# Reading mutations in a minibinder against a DUF4426 protein

The target, a bacterial DUF4426 domain-containing protein: MRTKIAQIALPLLYLFSANLLAENSTTIPGYKIHHNALPTAALDSEVAKAYQIQRSKYRGLLNVSVIKTQAGTTGSPAHAIVQAYATNILGQRIDIPMREVKETGAIYYLGEFRITDRETLNFSIKVKPKGEPRFYKAQLKQQFFID

The starting binder, 85 residues long: SEKTVRIRLVFPADDPIADFTSPDNPSFEDAMRDLAKEFNADVTIEFIGRTDDETVYLVELPPPGFFPFLLLYNMARDEVLAAAQ

Structure prediction before any mutation:
Amino acid sequence: MRTKIAQIALPLLYLFSANLLAENSTTIPGYKIHHNALPTAALDSEVAKAYQIQRSKYRGLLNVSVIKTQAGTTGSPAHAIVQAYATNILGQRIDIPMREVKETGAIYYLGEFRITDRETLNFSIKVKPKGEPRFYKAQLKQQFFID
Amino acid sequence: SEKTVRIRLVFPADDPIADFTSPDNPSFEDAMRDLAKEFNADVTIEFIGRTDDETVYLVELPPPGFFPFLLLYNMARDEVLAAAQ
Repeated sequence: MRTKIAQIALPLLYLFSANLLAENSTTIPGYKIHHNALPTAALDSEVAKAYQIQRSKYRGLLNVSVIKTQAGTTGSPAHAIVQAYATNILGQRIDIPMREVKETGAIYYLGEFRITDRETLNFSIKVKPKGEPRFYKAQLKQQFFID
Repeated sequence: SEKTVRIRLVFPADDPIADFTSPDNPSFEDAMRDLAKEFNADVTIEFIGRTDDETVYLVELPPPGFFPFLLLYNMARDEVLAAAQ
């Protein structure tokens, strides 16, 4: 199933799930890592401005959130060192600098990268939760379409 | 603030997340509400409708809102999929 991500706008925004059945989270000991990739053009202009994201049909956004798991609850947001890169079908590495963003009740990491039409990128995500001794790996594969 | 962000969340009708017909499985809507309460998040969700082609919800939250929504969406999705096993 293939779904395009719509812009956030009043009164209307559609969120279409392209390849969401593949995976949007990775479980590691003590944590769950949530990750999504989407074109920056899918963001409403006010949203993109508020987060200092450049909207472009040739740019993507990687979003990563780390949740510390707790028995009997859904967990709590956690700080982490988050590093990411993507590999295209030619094996070329595209580094994705990640920055931390905090809002009430949420901590997430954002990184922007270039995309081209029908490109499939394999994301490699490394997460070292604060207070933990090692990096853990998460992966995401996503195809992008530019209309 | 007087403003809210409104998100029309649209699922294809065959999406397992939105295709809830069993009383024993939590709905995506219920999962979103429960998560919002547990995180003390000012997020509401309302079922708008279902056709043969799609299921639609309306989500409201304080601006700019998108990434907090996306986190709750990811977590709710995980809960629904886990319960479907």

The site combines a sheet with neighboring helices. The binder's third helix lies across it, setting F66 and F67 among hydrophobic target residues such as L38, V47, Y51 and L61, and D78 beside target S25 and K32. The binder's first strand meets the target's N-terminal segment, and its second helix reaches target T74.

All structures and binding outcomes here are computed from models, not measured. Each round mutates the reference, the best binder so far, and mutations carry forward only when a variant replaces it.

## Round 1: R8->V

Is binding preserved in the R8->V variant?

Prediction: Yes, essentially preserved. In the first strand, R8 rests against target L12 and shares a backbone hydrogen bond with target L13. Valine meets target A9 in a shifted pose, suggesting that arginine is dispensable. The start remains the reference.

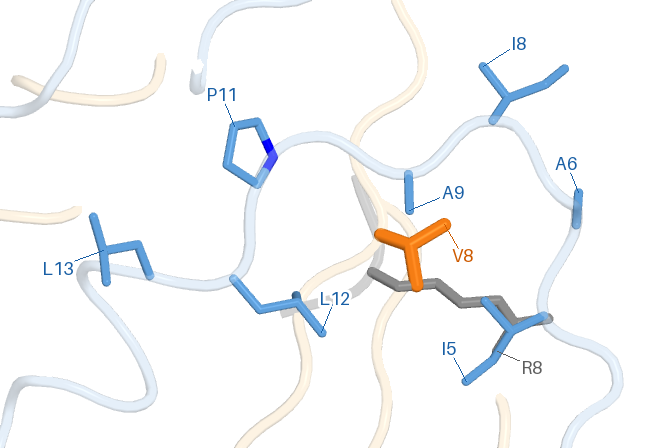
R8->V near target A9, L12 and L13, with the old side chain gray, the new one orange and target residues blue. These views use one predicted model apiece and draw its polar contacts as dashes; only those that persist from model to model count as bonds in the text.

## Round 2: R8->K, E38->V, L71->P, R77->Q

How do these mutations affect recognition of the target?

Prediction: Recognition suffers greatly. No reliable pose emerges. L71 normally touches target H34 and I67, and proline may disrupt its helix, but no mutation is isolated here.

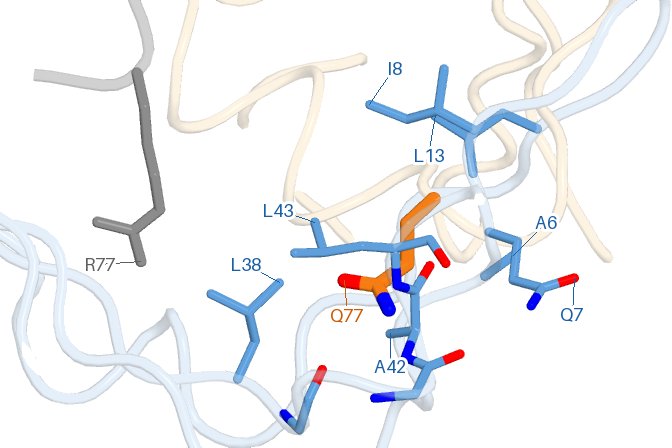
R77->Q, overlaid on the reference pose, with target L13, L38 and L43.

## Round 3: F66->I, L71->E, R77->E, D78->L

Would this variant lose grip on the target?

Prediction: Yes, its grip would loosen. Its placement is uncertain. These third-helix changes shrink one hydrophobic contact, charge another and remove the salt-bridge partner of target K32; any could contribute.

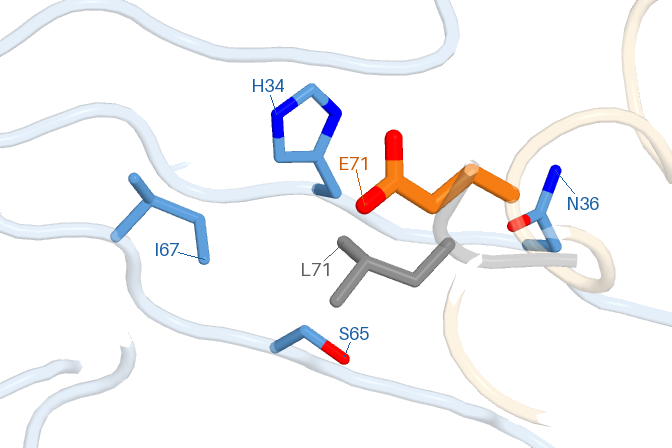
L71->E, overlaid on the reference pose, near target H34 and I67.

## Round 4: P64->R

Is binding preserved with P64->R?

Prediction: Preserved and greatly improved. Near the start of the third helix, proline touches target A50 and Y51. Arginine reaches target E103 and makes a backbone hydrogen bond to target Y51, plausibly using the amide hydrogen that proline lacks. The pose shifts, bringing binder K3 and V5 onto the target. This variant becomes the reference.

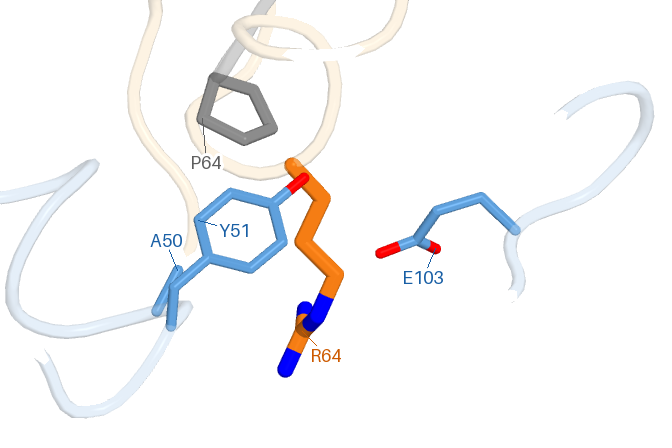
P64->R beside target A50, Y51 and E103.

## Round 5: V5->H

What does V5->H do to recognition?

Prediction: Recognition suffers. This first-strand valine nestles against target D44 and V47, whereas histidine meets target E46. A compact, nonpolar side chain probably fits better.

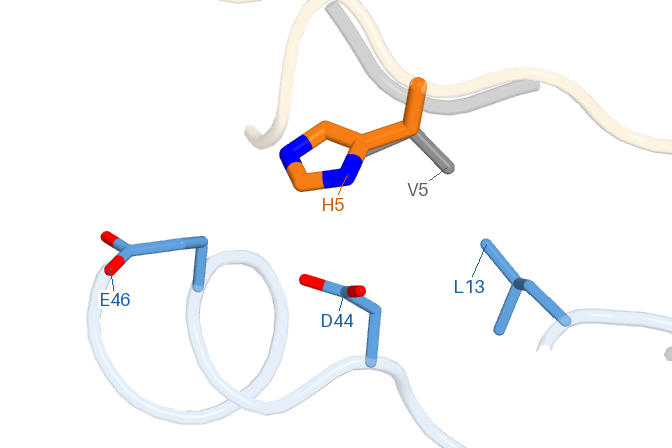
V5->H near target D44 and E46, with the old binder overlaid on the new pose.

## Round 6: I7->W, R64->K, L70->Y, N74->L

Would these mutations cost the binder its grip?

Prediction: Its grip would loosen sharply. W7 gains contacts and K64 keeps the backbone bond to target Y51, but L74 gives up contact with target H34 and a hydrogen bond to target N36. Lost polarity or aromatic crowding could be responsible.

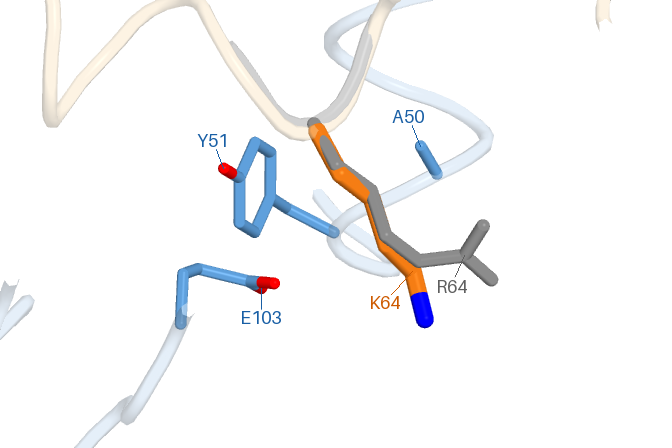
R64->K beside target A50, Y51 and E103.

## Round 7: R6->M, P12->Y, P63->W, R77->T

Is binding preserved in this variant?

Prediction: No, it is greatly reduced. In the reference, P63 touches target E46 and R77 pairs with target E23. Without a dependable pose for the variant, the cause stays open.

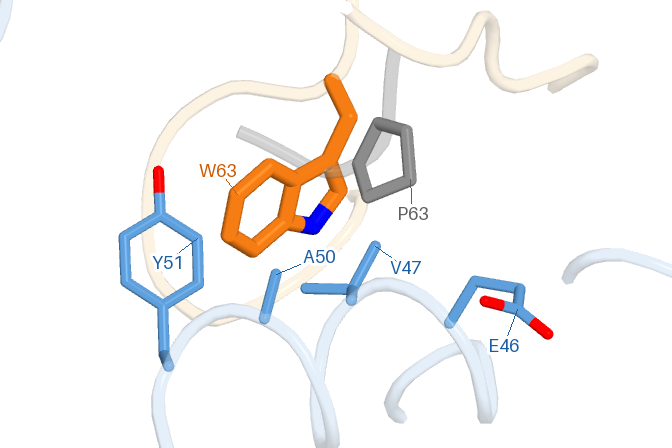
P63->W, overlaid on the reference pose, near target E46 and V47.

## Round 8: R77->Y

How does R77->Y affect recognition?

Prediction: Recognition looks essentially the same. Tyrosine loses the salt bridge to target E23 and finds no lasting partner, while binder L70 gains contact with target F16. That bridge seems expendable. The reference stands.

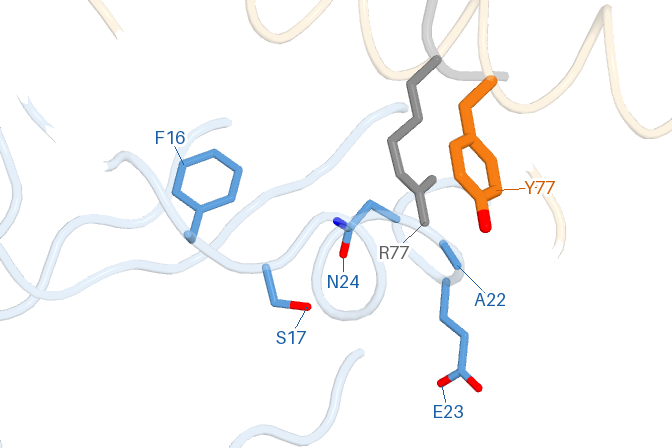
R77->Y near target F16, E23 and N24.

## Round 9: E38->Q, F39->N, E54->I, N74->S

If this variant were made, would it lose grip?

Prediction: No, its grip would tighten. As the pose shifts, position 74 trades a hydrogen bond to target N36 for bonds to target N24 and H34, polar partners that may suit a small hydroxyl. Position 39 exchanges packing against target I67 and P77 for a hydrogen bond to target T74. Q38 and I54 only graze the target. Credit cannot be divided, and all four enter the new reference.

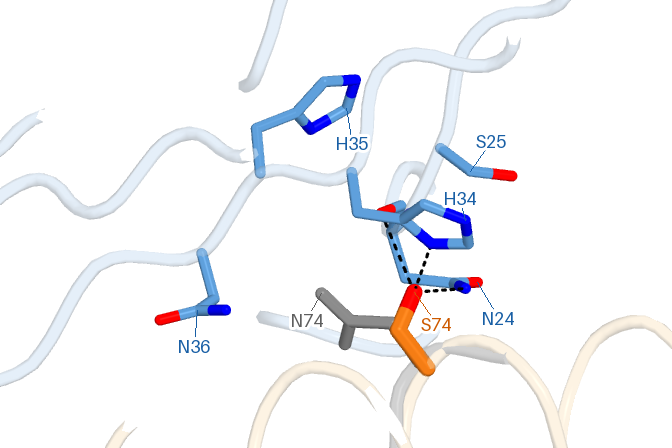
N74->S among target N24, H34 and N36.

## Round 10: D78->E

Is binding preserved with D78->E?

Prediction: No, it is reduced. Glutamate keeps the hydrogen bond to target S25 and the salt bridge to target K32, but loses the bond to target N24. With charge unchanged, extra length is the likely problem.

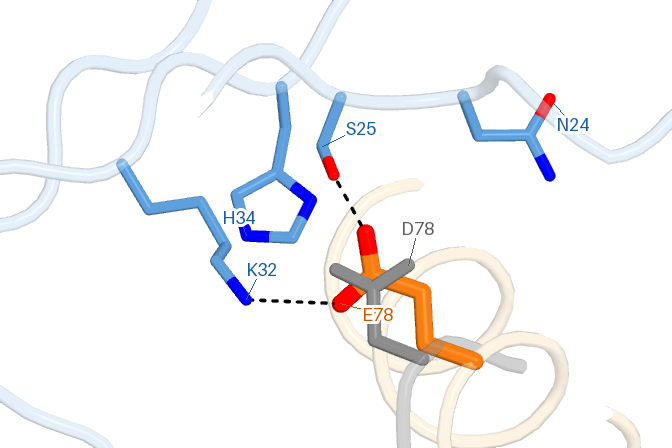
D78->E beside target N24, S25 and K32.

## Round 11: R8->E, L35->F, V56->L, R64->F

What happens to recognition with these mutations?

Prediction: Recognition suffers. F64 retains the backbone bond to target Y51 but loses arginine's hydrogen bond to target A50 and salt bridge to target E103. F35 settles against target T74, while E8 and L56 make little contact. The polar losses may matter, though they are not tested alone.

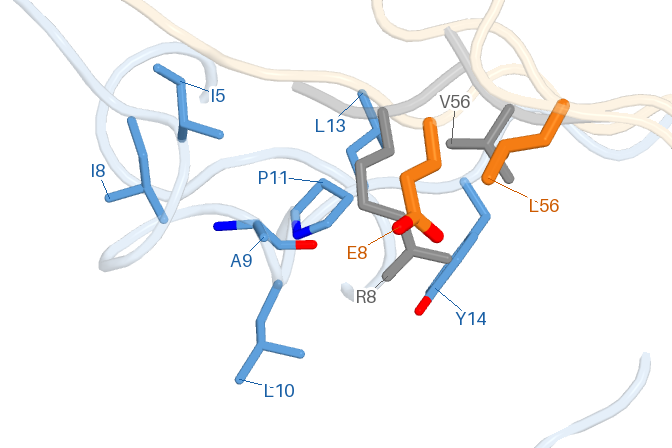
R8->E and V56->L near target I5, A9 and L13.

## Round 12: P12->L

Would P12->L loosen the binder's grip?

Prediction: No, its grip stays about the same. Leucine abandons this first-strand proline's contacts with target Y14 and A18, which apparently contribute little. The reference is unchanged.

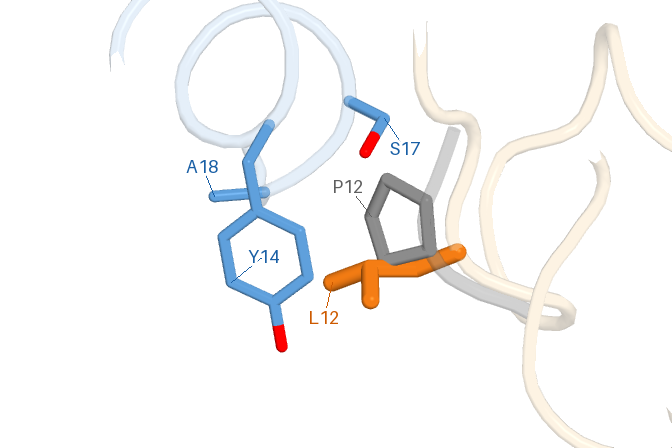
P12->L near target Y14, S17 and A18.

## Round 13: D78->I

Is binding preserved in the D78->I variant?

Prediction: No, it is reduced. Isoleucine's nonpolar side chain cannot replace aspartate's bonds to target N24, S25 and K32, which probably explains the decline.

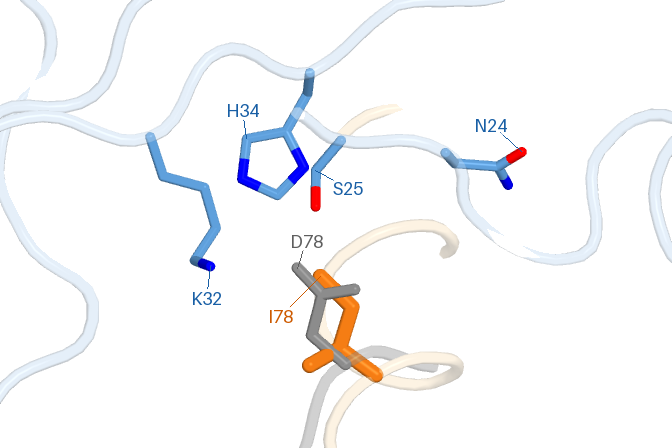
D78->I near target S25, K32 and H34.

## Round 14: L71->R

How does L71->R affect recognition?

Prediction: Recognition suffers greatly. Arginine still touches target H34 and I67, but the pose shifts: S74 loses bonds to target N24, and M75 leaves target I67. A long, charged side chain here seems to unsettle its neighbors.

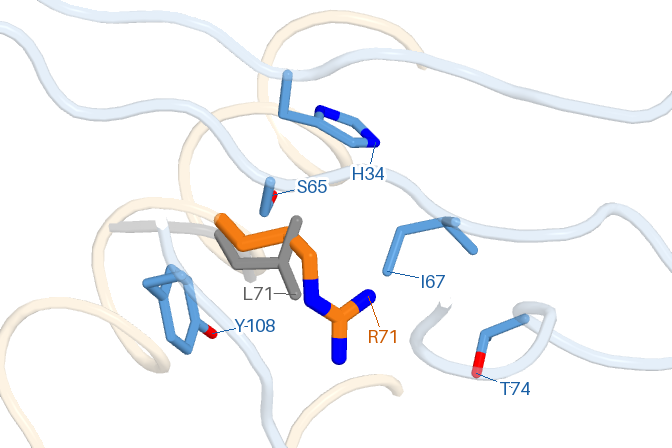
L71->R beside target H34 and I67.

## Round 15: R6->W

Would the R6->W variant lose grip?

Prediction: Yes, its grip would loosen. In the first strand, R6 has no stable target partner, and tryptophan merely brushes target T3. The contacts do not explain the loss.

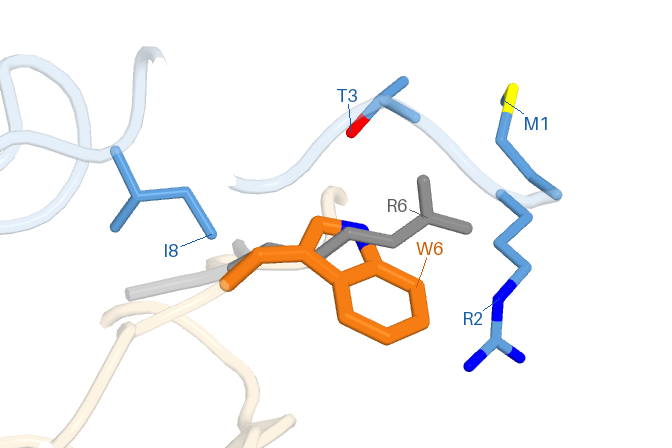
R6->W near target T3 and I8.

## Round 16: D78->A

Is binding preserved with D78->A?

Prediction: No, it is reduced. Alanine loses the hydrogen bonds to target N24 and S25, scarcely reaches target K32, and shifts the pose. Since a small replacement also falls short, bulk alone is unlikely to explain this position's sensitivity.

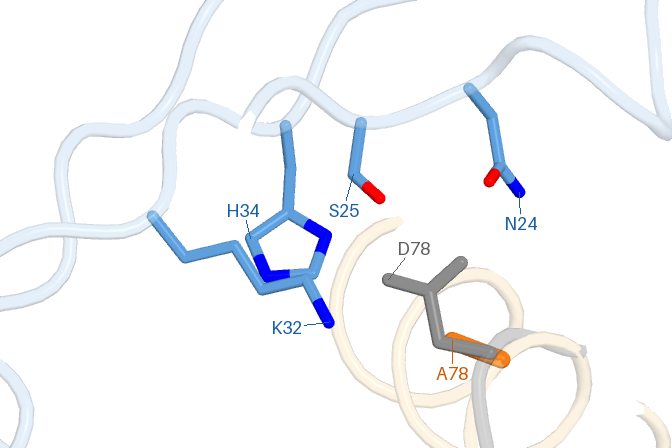
D78->A near target N24, S25 and K32.

## Round 17: D15->S

What does D15->S do to recognition?

Prediction: Recognition suffers. This loop aspartate leans on target L21, while serine only skims target L20. Lost packing or an altered loop shape may account for it.

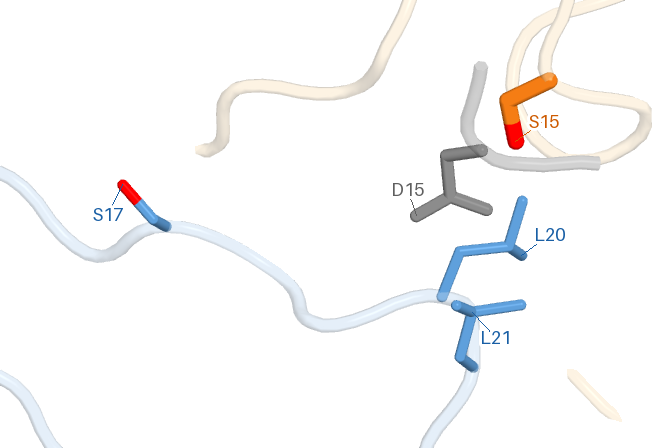
D15->S near target L20 and L21.

## Round 18: Q38->E, N39->W, I54->G, D78->E

If this variant were made, would it lose grip?

Prediction: No, its grip stays about the same. E38 and W39 both hydrogen-bond to target T74, and the tryptophan spreads over target I67 and G75 to P77. G54 has no lasting contact, and S74 and E78 lose their bonds to target N24. Because D78->E alone is harmful, the other three together appear to compensate. The reference stands.

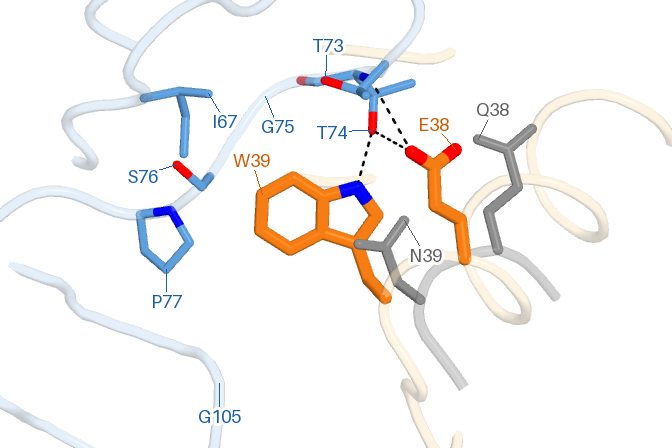
N39->W and Q38->E near target I67, T74 and P77.

## The resulting design

The best design by prediction is the round 9 variant: SEKTVRIRLVFPADDPIADFTSPDNPSFEDAMRDLAKQNNADVTIEFIGRTDDITVYLVELPPRGFFPFLLLYSMARDEVLAAAQ

It carries E38->Q, F39->N, E54->I, P64->R and N74->S. Its interface is confidently modelled, and its predicted binding is far better than the start's.

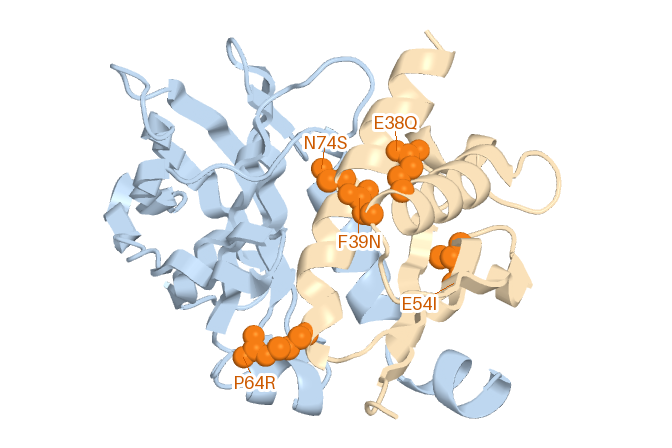
The whole complex, with the target pale blue, the binder pale orange and side chains that differ from the start as orange spheres.

## What this target wants

The predictions favor a binder helix with a hydrophobic middle and polar ends. F66 and F67 cover the patch around target V47, Y51 and L61, though neither is mutated alone, and L71 rests on target H34 and I67. At one end, arginine at 64 offers a backbone bond to target Y51 and a charge for target E103. At the other, aspartate at 78 has the length and charge for target N24, S25 and K32.

Outside that helix, the predictions favor compact V5 and the loop's D15. The hydrogen bonds of N39 and S74 earn support only as part of a group, while binder positions 8, 12 and 77 each tolerate the one substitution tested alone. The models argue against arginine at 71, proline at 64, histidine at 5, tryptophan at 6, and lengthening or removing the acid at 78.